# Fitting an antibody to a Nocardioides monooxygenase

How do you cover a greasy patch without stranding the charges around it? This site on an antibiotic biosynthesis monooxygenase from an unclassified Nocardioides mixes aromatic rings and leucines with charged helical residues, next to an acidic loop.

Target sequence: MLVVNRFRVSEHDVASFRARVEEAHALLAACAGYVEGTVGRNVDQPDLWLLTTRWANVGSYRRALSSYDVKLGAWELLGTALDEPSAYEVVEPGGELNEPLARET

Starting antibody Fv: VH: QVQLVQSGAEVKKPGSSVKVSCKASGGNFLFFAYSWVRQAPGQGLEYLGWIQPFDDETKYNEKFKGRVTITADKSTSTAYMELSSLRSEDTAVYYCARTGEAGFPGDNALAYWGQGTMVTVSS VL: DVVMTQSPLSLPVTLGQPASISCRSSQSLLRSNGDTALYWFQQRPGQSPRRLIYKASNRDSGVPDRFSGSGSGTDFTLKISRVEAEDVGVYYCMQSLQHPYTFGQGTKLEIK

Structure prediction before any mutation:
């Protein structure tokens, strides 16, 4: 499970954004099912940043984001992300794809 | 810039249902909470409930005894409020509103408001 | 439910003079994290409500600095240092400490 959140960050806000994204990442990294994550900055557009995280499965990602500590400490940052699809299945070379499903209840 | 655009005015008969939409933009829809508030003509504001789209968690004002259903469509960034078994006293302007920050629905509450949807219930 | 009581319900004010609106809650609105779950809204004639003050004393962006919120616990005040013609409307306080969130009755501000 791969999650990609992108952010537009003005030069004025870079220091505060870095502190906030590092805190959000640390909270996510403490959750069960977390695998790895990276904060990146686009080399051609310096105001474009990303947080990418990898999770064991969709369920662990959803449980992590729904936890009290993550809601309290990370959702404010994540809410500033671009409004775009962020959750992806990992596609390995030669791997099978999951069948697209209707939204689960 | 945050924007909440609601569906148009409705005229309904007693006993029917109404479903009002609220299209959100200006933030990641999943992480904010969306509330519904109504105002009868010449009256004050009355809170109906909220939804948090990430997990579809909802809370309803028990005054409405299960007549209110609040849902969200994540693919269209749209919140909905449905009121069933309509009565003449349900005649009101219905507003959606969003939290100012992502997180808990009661934190930084009702920062941005839709334009309102007039629902008229008459025989 | 938390009961929110505003006074006065009608507030005629001369242009350029100060105005003060009181809001009292039936219980403390202080959260364990130190925030106060009290909000002020303005509704101009024919318009949607607009939030003025969040967490008792914080002015929203774009709200003129003649508006200020104060108070703690159960007693809260919205002040307008010098009333302007555009301030005509109804003002509501609201609590978001406990579900259902509840509003005060409203205070109608008008120019005399």
């Amino acid at each position: 499970m791969l999650v990609v959140n992108r952010f537009r960050v003005s030069e004025h806000d870079v220091a505060s954004f870095r502190a906030r994204v590092e805190e959000a990442h640390a909270l996510l990294a403490a959750c069960a099912g977390y695998v790895e994550g990276t904060v990146g900055r686009n080399v051609d557009q310096p105001d474009l940043w990303l947080l990418t995280t990898r999770w064991a499965n969709v369920g662990s990602y959803r449980r992590a984001l729904s936890s009290y500590d993550v809601k309290l400490g990370a959702w404010e940052l994540l809410g500033t992300a671009l409004d775009e699809p962020s959750a992806y299945e990992v596609v390995e070379p030669g791997g099978e794809l999951n069948e697209p499903l209707a939204r689960e209840t | 810039q945050v924007q909440l655009v609601q569906s148009g005015a409705e005229v309904k008969k007693p006993g029917s249902s109404v479903k009002v939409s609220c299209k959100a933009s200006g933030g990641n829809f999943l992480f904010f909470a969306y509330s519904w508030v109504r105002q009868a003509p010449g009256q004050g504001l009355e809170y109906l409930g909220w939804i948090q789209p990430f997990d579809d968690e909802t809370k309803y004002n028990e005054k409405f005894k299960g007549r209110v259903t609040i849902t969200a469509d994540k693919s269209t960034s749209t919140a909905y409020m449905e009121l069933s078994s309509l009565r003449s006293e349900d005649t009101a302007v219905y507003y959606c509103a969003r939290t100012g920050e992502a997180g808990f629905p009661g934190d930084n509450a009702l920062a941005y408001w839709g334009q309102g949807t007039m629902v008229t219930v008459s025989s | 439910d938390v009961v929110m009581t505003q006074s006065p319900l009608s507030l005629p004010v001369t242009l350029g003079q100060p105005a003060s609106i009181s809001c009292r809650s039936s219980q403390s609105l202080l959260r364990s994290n130190g925030d106060t779950a009290l909000y002020w809204f303005q509704q101009r004639p024919g318009q949607s409500p607009r939030r003025l003050i969040y967490k008792a004393s914080n002015r929203d962006s774009g709200v003129p600095d003649r508006f200020s919120g104060s108070g703690s616990g159960t007693d809260f005040t919205l002040k307008i240092s010098r009333v302007e013609a555009e301030d005509v409307g109804v003002y509501y306080c609201m609590q978001s400490l406990q579900h259902p969130y509840t509003f005060g009755q409203g205070t109608k501000l008008e120019i005399k």

Every complex here is a computed model, and every binding outcome is a prediction rather than a measurement. HC and LC denote the binder's heavy and light chains, each numbered sequentially. Residues without a chain label belong to the target.

At the start, HC Phe31, HC Gln52, HC Phe54 and HC Ala102 surround Trp75. Each round is compared with the working design, the best variant so far.

## Round 1: HC F29N

HC F29N decreases the binder's predicted affinity. HC Phe29 only grazes Asp83, yet the asparagine variant cannot be placed confidently. The ring may support its own loop, since that faint contact explains little.

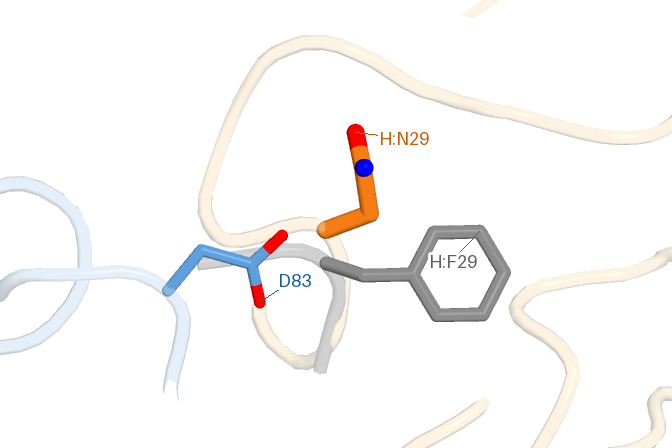
HC F29N near Asp83, with the old side chain gray, the new one orange and target residues blue. Throughout, dashed lines are the polar contacts of just the one model drawn; the discussion ignores those that don't recur across predictions.

## Round 2: HC L30R, E101K and A102T

If HC L30R, E101K and A102T are applied, predicted binding goes up. Where HC Leu30 brushes Trp75, arginine hydrogen-bonds to the Thr105 backbone. HC Lys101 rests against Glu76, plausibly relieving repulsion between two glutamates, while HC Thr102 loses alanine's contact with Trp75. No substitution can take sole credit, and all three enter the working design.

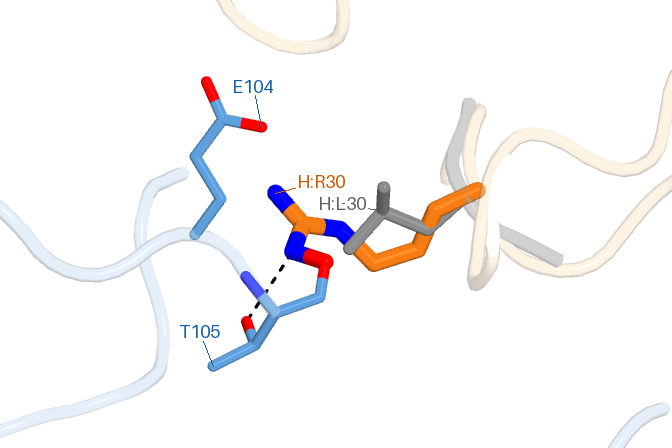
HC L30R beside Glu104 and Thr105.

## Round 3: HC F54L

HC F54L is expected to weaken binding. Leucine keeps the ring's contacts with Leu65 and Trp75 but no longer reaches Arg62. A new salt bridge from HC Asp55 to Lys71 apparently cannot compensate.

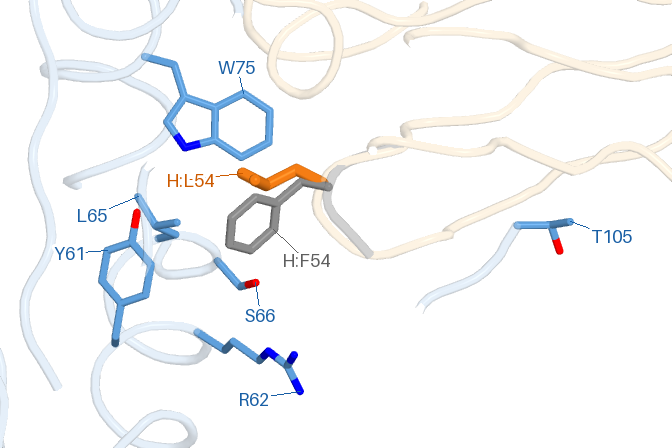
HC F54L among Arg62, Leu65 and Trp75.

## Round 4: HC G27Y, F54S and G103E

After HC G27Y, F54S and G103E, modelled binding deteriorates sharply, and no reliable pose emerges. Serine removes the ring lying against Arg62, Leu65 and Trp75, while two glycines close to the target gain bulk. Lost packing and crowding could both contribute.

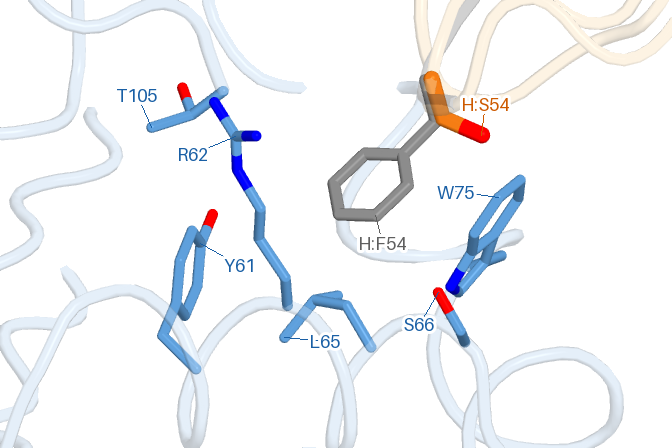
HC F54S, laid onto the earlier design's pose, near Arg62, Leu65 and Trp75.

## Round 5: HC F31L

The short version for HC F31L: much worse predicted binding. HC Phe31 spans Leu65, Trp75, Leu78 and Gly79, whereas leucine leaves the binder's placement uncertain. Hydrophobicity alone seems insufficient without the broad, flat ring.

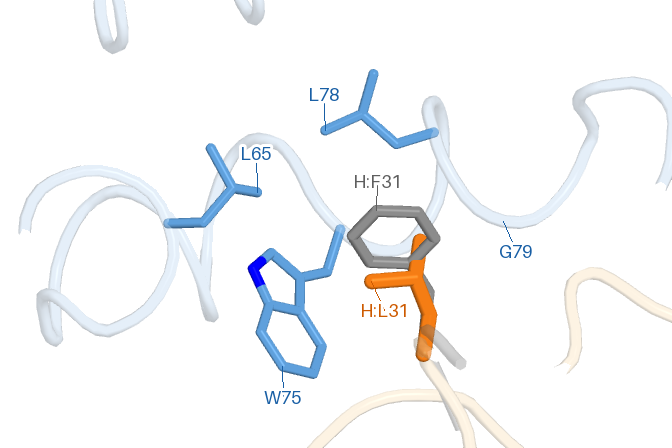
HC F31L with Leu65, Trp75, Leu78 and Gly79.

## Round 6: HC N28V, F54H and G103K

Together, HC N28V, F54H and G103K greatly decrease predicted affinity, with no dependable pose to inspect. Branched valine might disturb the backbone hydrogen bond between HC Asn28 and Gly79. The more polar ring and the new charge near Trp75 are also suspects.

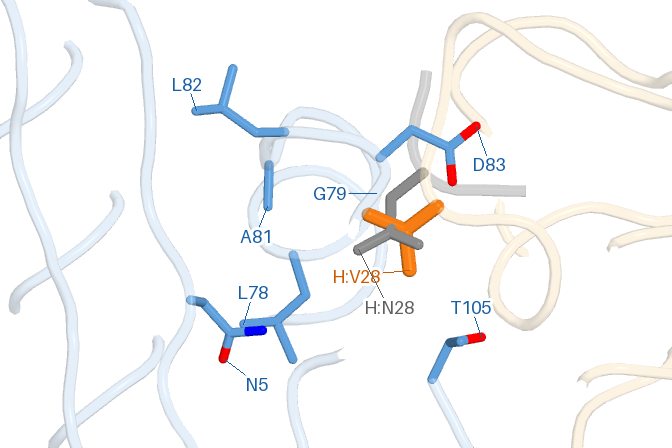
HC N28V near Leu78, Gly79, Ala81 and Asp83.

## Round 7: HC R30D, F32D and D55R

With HC R30D, F32D and D55R applied, computed binding drops steeply. Charges reverse beside Thr105 and Lys71, and an acid replaces the HC Phe32 ring that covers Gly79. No convincing pose results, and the three effects cannot be separated.

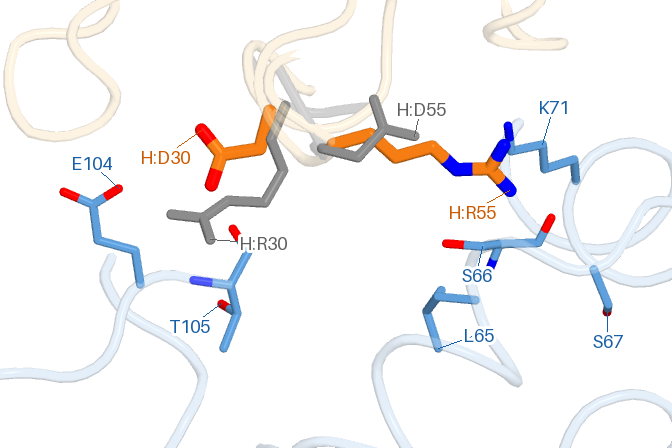
HC R30D and D55R, laid onto the earlier design's pose, with Lys71, Glu104 and Thr105.

## Round 8: HC Q52I

HC Q52I is expected to improve binding. Both side chains lean on Trp75, but isoleucine offers a wholly nonpolar surface that probably suits the indole better. HC Glu57 gains a salt bridge to Lys71, although HC Phe31 loses touch with Leu65. The substitution joins the working design.

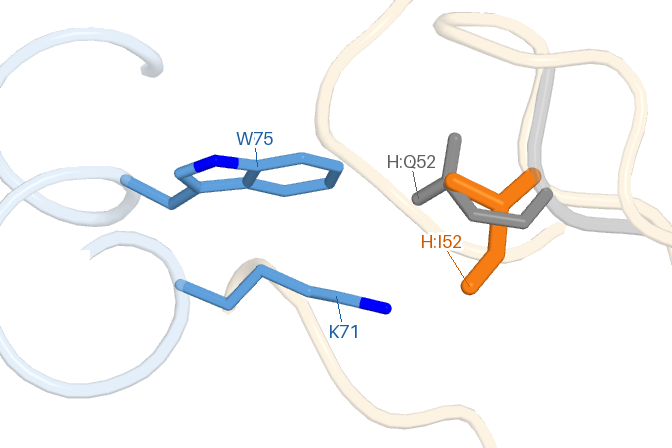
HC Q52I beside Lys71 and Trp75.

## Round 9: HC G27A

Predicted binding deteriorates badly after HC G27A. Glycine skims Gly79 and Asp83, while alanine makes no lasting contact. HC Lys74 now meets Thr105, but hydrogen bonds from HC Asn28 to Leu78 and from HC Phe29 to Asp83 disappear. The loop may need glycine's backbone freedom to align them.

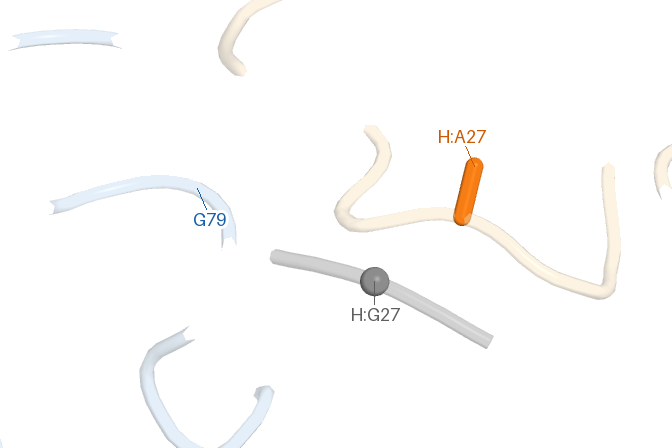
HC G27A near Gly79.

## Round 10: HC F54L

In brief, HC F54L on the updated working design gives much worse predicted binding. The ring here reaches Tyr61, Arg62, Leu65, Trp75 and Thr105, and the smaller leucine retains only Leu65 and Trp75. The HC Phe29 backbone also loses its hydrogen bond to Asp83.

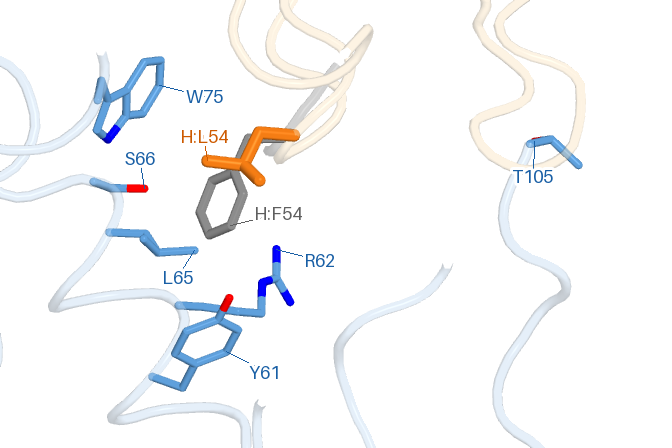
HC F54L with Tyr61, Arg62, Leu65, Trp75 and Thr105.

## Round 11: HC I52L

HC I52L greatly decreases predicted affinity. Both isomers touch Trp75, but with leucine, HC Glu57 and HC Phe104 let go of Lys71, and HC Phe54 trades Tyr61 for Ser66. The position of the branch appears to influence how neighboring side chains settle.

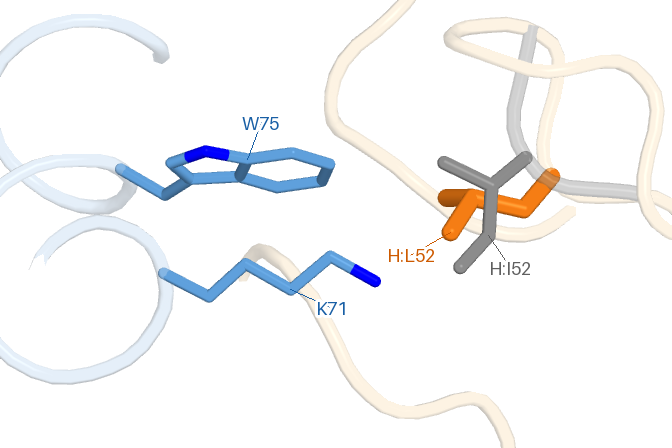
HC I52L beside Lys71 and Trp75.

## Round 12: HC F54S

If HC F54S is applied alone, modelled binding falls sharply. Of the ring's partners, serine keeps only Trp75, presumably being too small and polar to cover the patch. HC Phe31 regains Leu65, but HC Phe104 loses Leu72, and a hydrogen bond from the HC Thr102 backbone to Glu76 breaks.

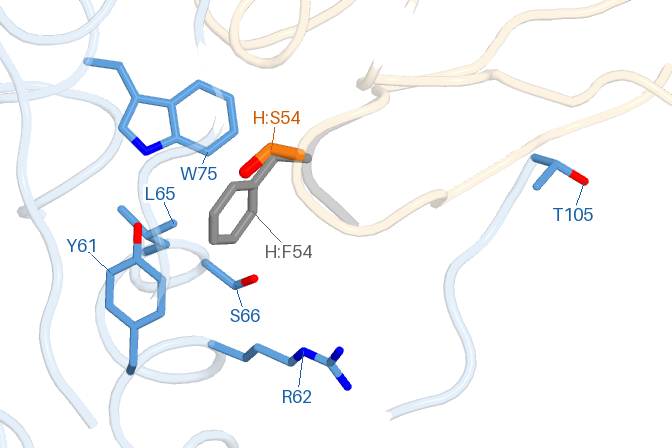
HC F54S among Tyr61, Arg62, Leu65 and Trp75.

## Round 13: HC T102Y

HC T102Y is expected to weaken binding severely. In the current working design, HC Thr102 nestles against Trp75 and Glu76 and hydrogen-bonds to both. Tyrosine yields no trustworthy pose, suggesting too little room for its ring beside the helix.

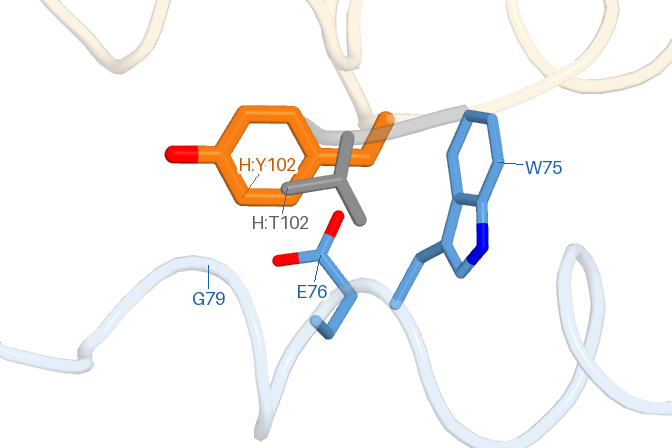
HC T102Y near Trp75, Glu76 and Gly79.

## Round 14: HC F54H

After HC F54H alone, computed binding deteriorates greatly. Histidine holds Leu65 and Trp75 but gives up Tyr61, Arg62 and Thr105. Elsewhere, HC Phe31 picks up Leu65 and HC Phe104 releases Leu72. A smaller, more polar ring seems a poor match for this surface.

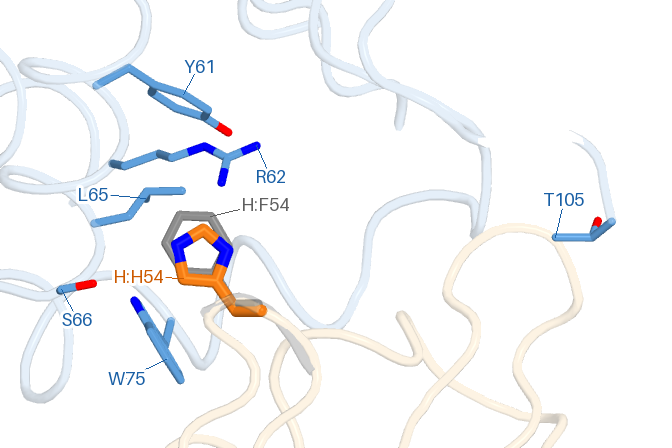
HC F54H with Tyr61, Arg62, Leu65, Trp75 and Thr105.

## Round 15: HC F31I

The prediction for HC F31I: much worse binding. Isoleucine keeps Trp75 but exchanges Leu78 and Gly79 for Glu76. The binder shifts, replacing the loop's hydrogen bonds to Leu78, Gly79 and Asp83 with different ones to Gly79 and Ala81. Like leucine, isoleucine seems unable to stand in for the flat ring.

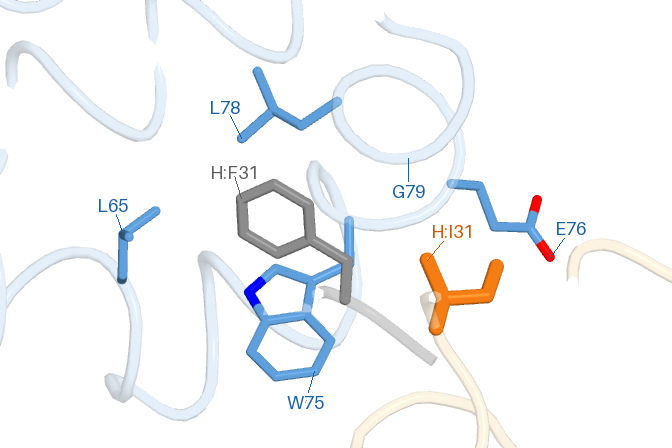
HC F31I with Trp75, Glu76, Leu78 and Gly79.

## Round 16: HC K101F, T102S and F104G

Combining HC K101F, T102S and F104G strongly decreases predicted affinity. HC Phe101 sets a nonpolar ring against Glu76, which lysine only grazes, and HC Ser102 keeps just part of threonine's hydrogen bonding. HC Gly104 abandons Tyr68, Lys71 and Leu72, and the HC Glu57 salt bridge breaks. The missing ring is a plausible cause, though it is not tested alone.

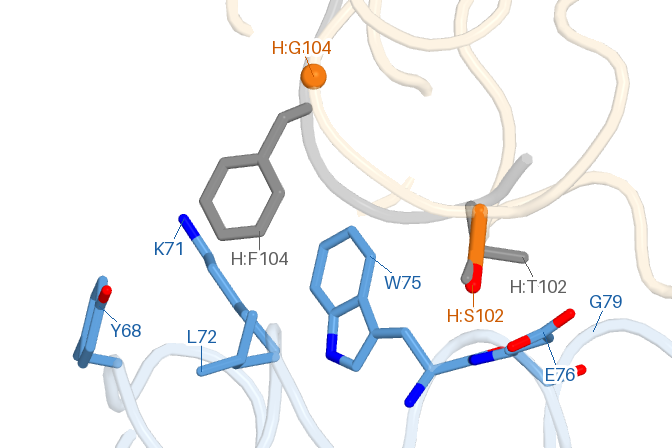
HC T102S and F104G with Tyr68, Lys71, Leu72, Trp75 and Glu76.

## Round 17: HC T102A

If HC T102A is applied, predicted binding goes up. Restoring alanine sacrifices threonine's hydrogen bonds but preserves contact with Trp75, while HC Asn28 gains Ala81 and HC Phe31 regains Leu65. The smaller side chain may let the loops seat better, and hydrogen bonds can earn little when they merely replace bonds to water. Alanine stays in the working design.

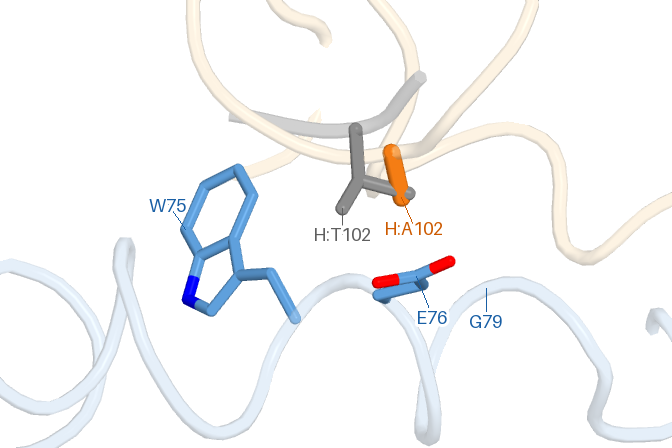
HC T102A near Trp75, Glu76 and Gly79.

## Round 18: HC F54Y

HC F54Y is expected to weaken binding greatly. Tyrosine retains Leu65 and Trp75 but loses Tyr61 and Arg62. The HC Glu57 salt bridge and the HC Asn28 contact with Ala81 also vanish. The added hydroxyl may be hard to accommodate without moving the ring.

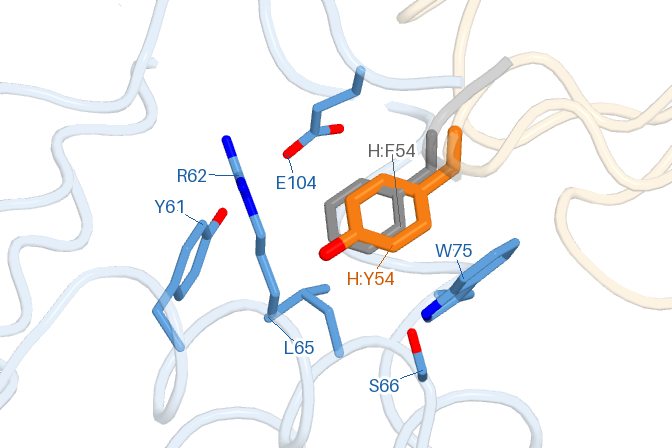
HC F54Y among Tyr61, Arg62, Leu65 and Trp75.

## What this target wants

The best design carries HC L30R, Q52I and E101K, with the LC unchanged, and is predicted to bind far better than the start.

Its sequence: VH: QVQLVQSGAEVKKPGSSVKVSCKASGGNFRFFAYSWVRQAPGQGLEYLGWIIPFDDETKYNEKFKGRVTITADKSTSTAYMELSSLRSEDTAVYYCARTGKAGFPGDNALAYWGQGTMVTVSS VL: DVVMTQSPLSLPVTLGQPASISCRSSQSLLRSNGDTALYWFQQRPGQSPRRLIYKASNRDSGVPDRFSGSGSGTDFTLKISRVEAEDVGVYYCMQSLQHPYTFGQGTKLEIK

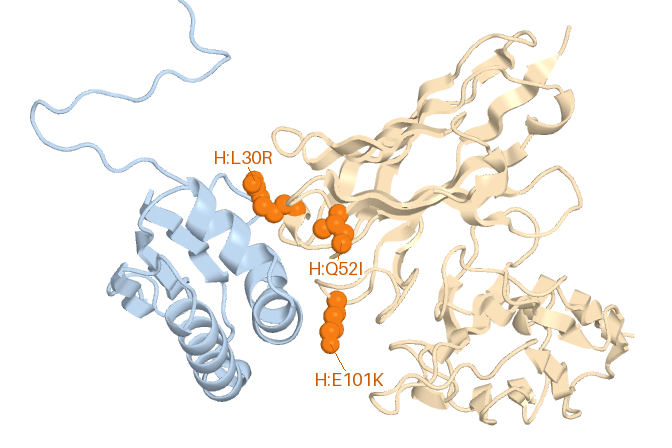
The whole complex, with the target pale blue, the binder pale orange and HC L30R, Q52I and E101K as orange spheres.

The predictions favor a closely fitted nonpolar collar around Trp75: HC Phe31, HC Phe54, HC Ile52 and a small HC Ala102. HC Phe104 extends the cover over Tyr68, Lys71 and Leu72. HC Gly27 appears to help its loop hydrogen-bond to Leu78 and Asp83.

At the rim, the favored model pairs opposite charges, HC Glu57 with Lys71 and HC Lys101 with Glu76. The separate worth of HC Lys101 and HC Arg30 is unresolved, and the arginine has no steady contact in the final model.

The predictions argue against replacing HC Phe31 or HC Phe54, enlarging HC Gly27, putting bulk at HC position 102, or swapping HC Phe29 for a small polar residue. Even conservative changes, such as HC F54Y or I52L, carry large predicted costs, so shape seems to matter here as much as chemical class.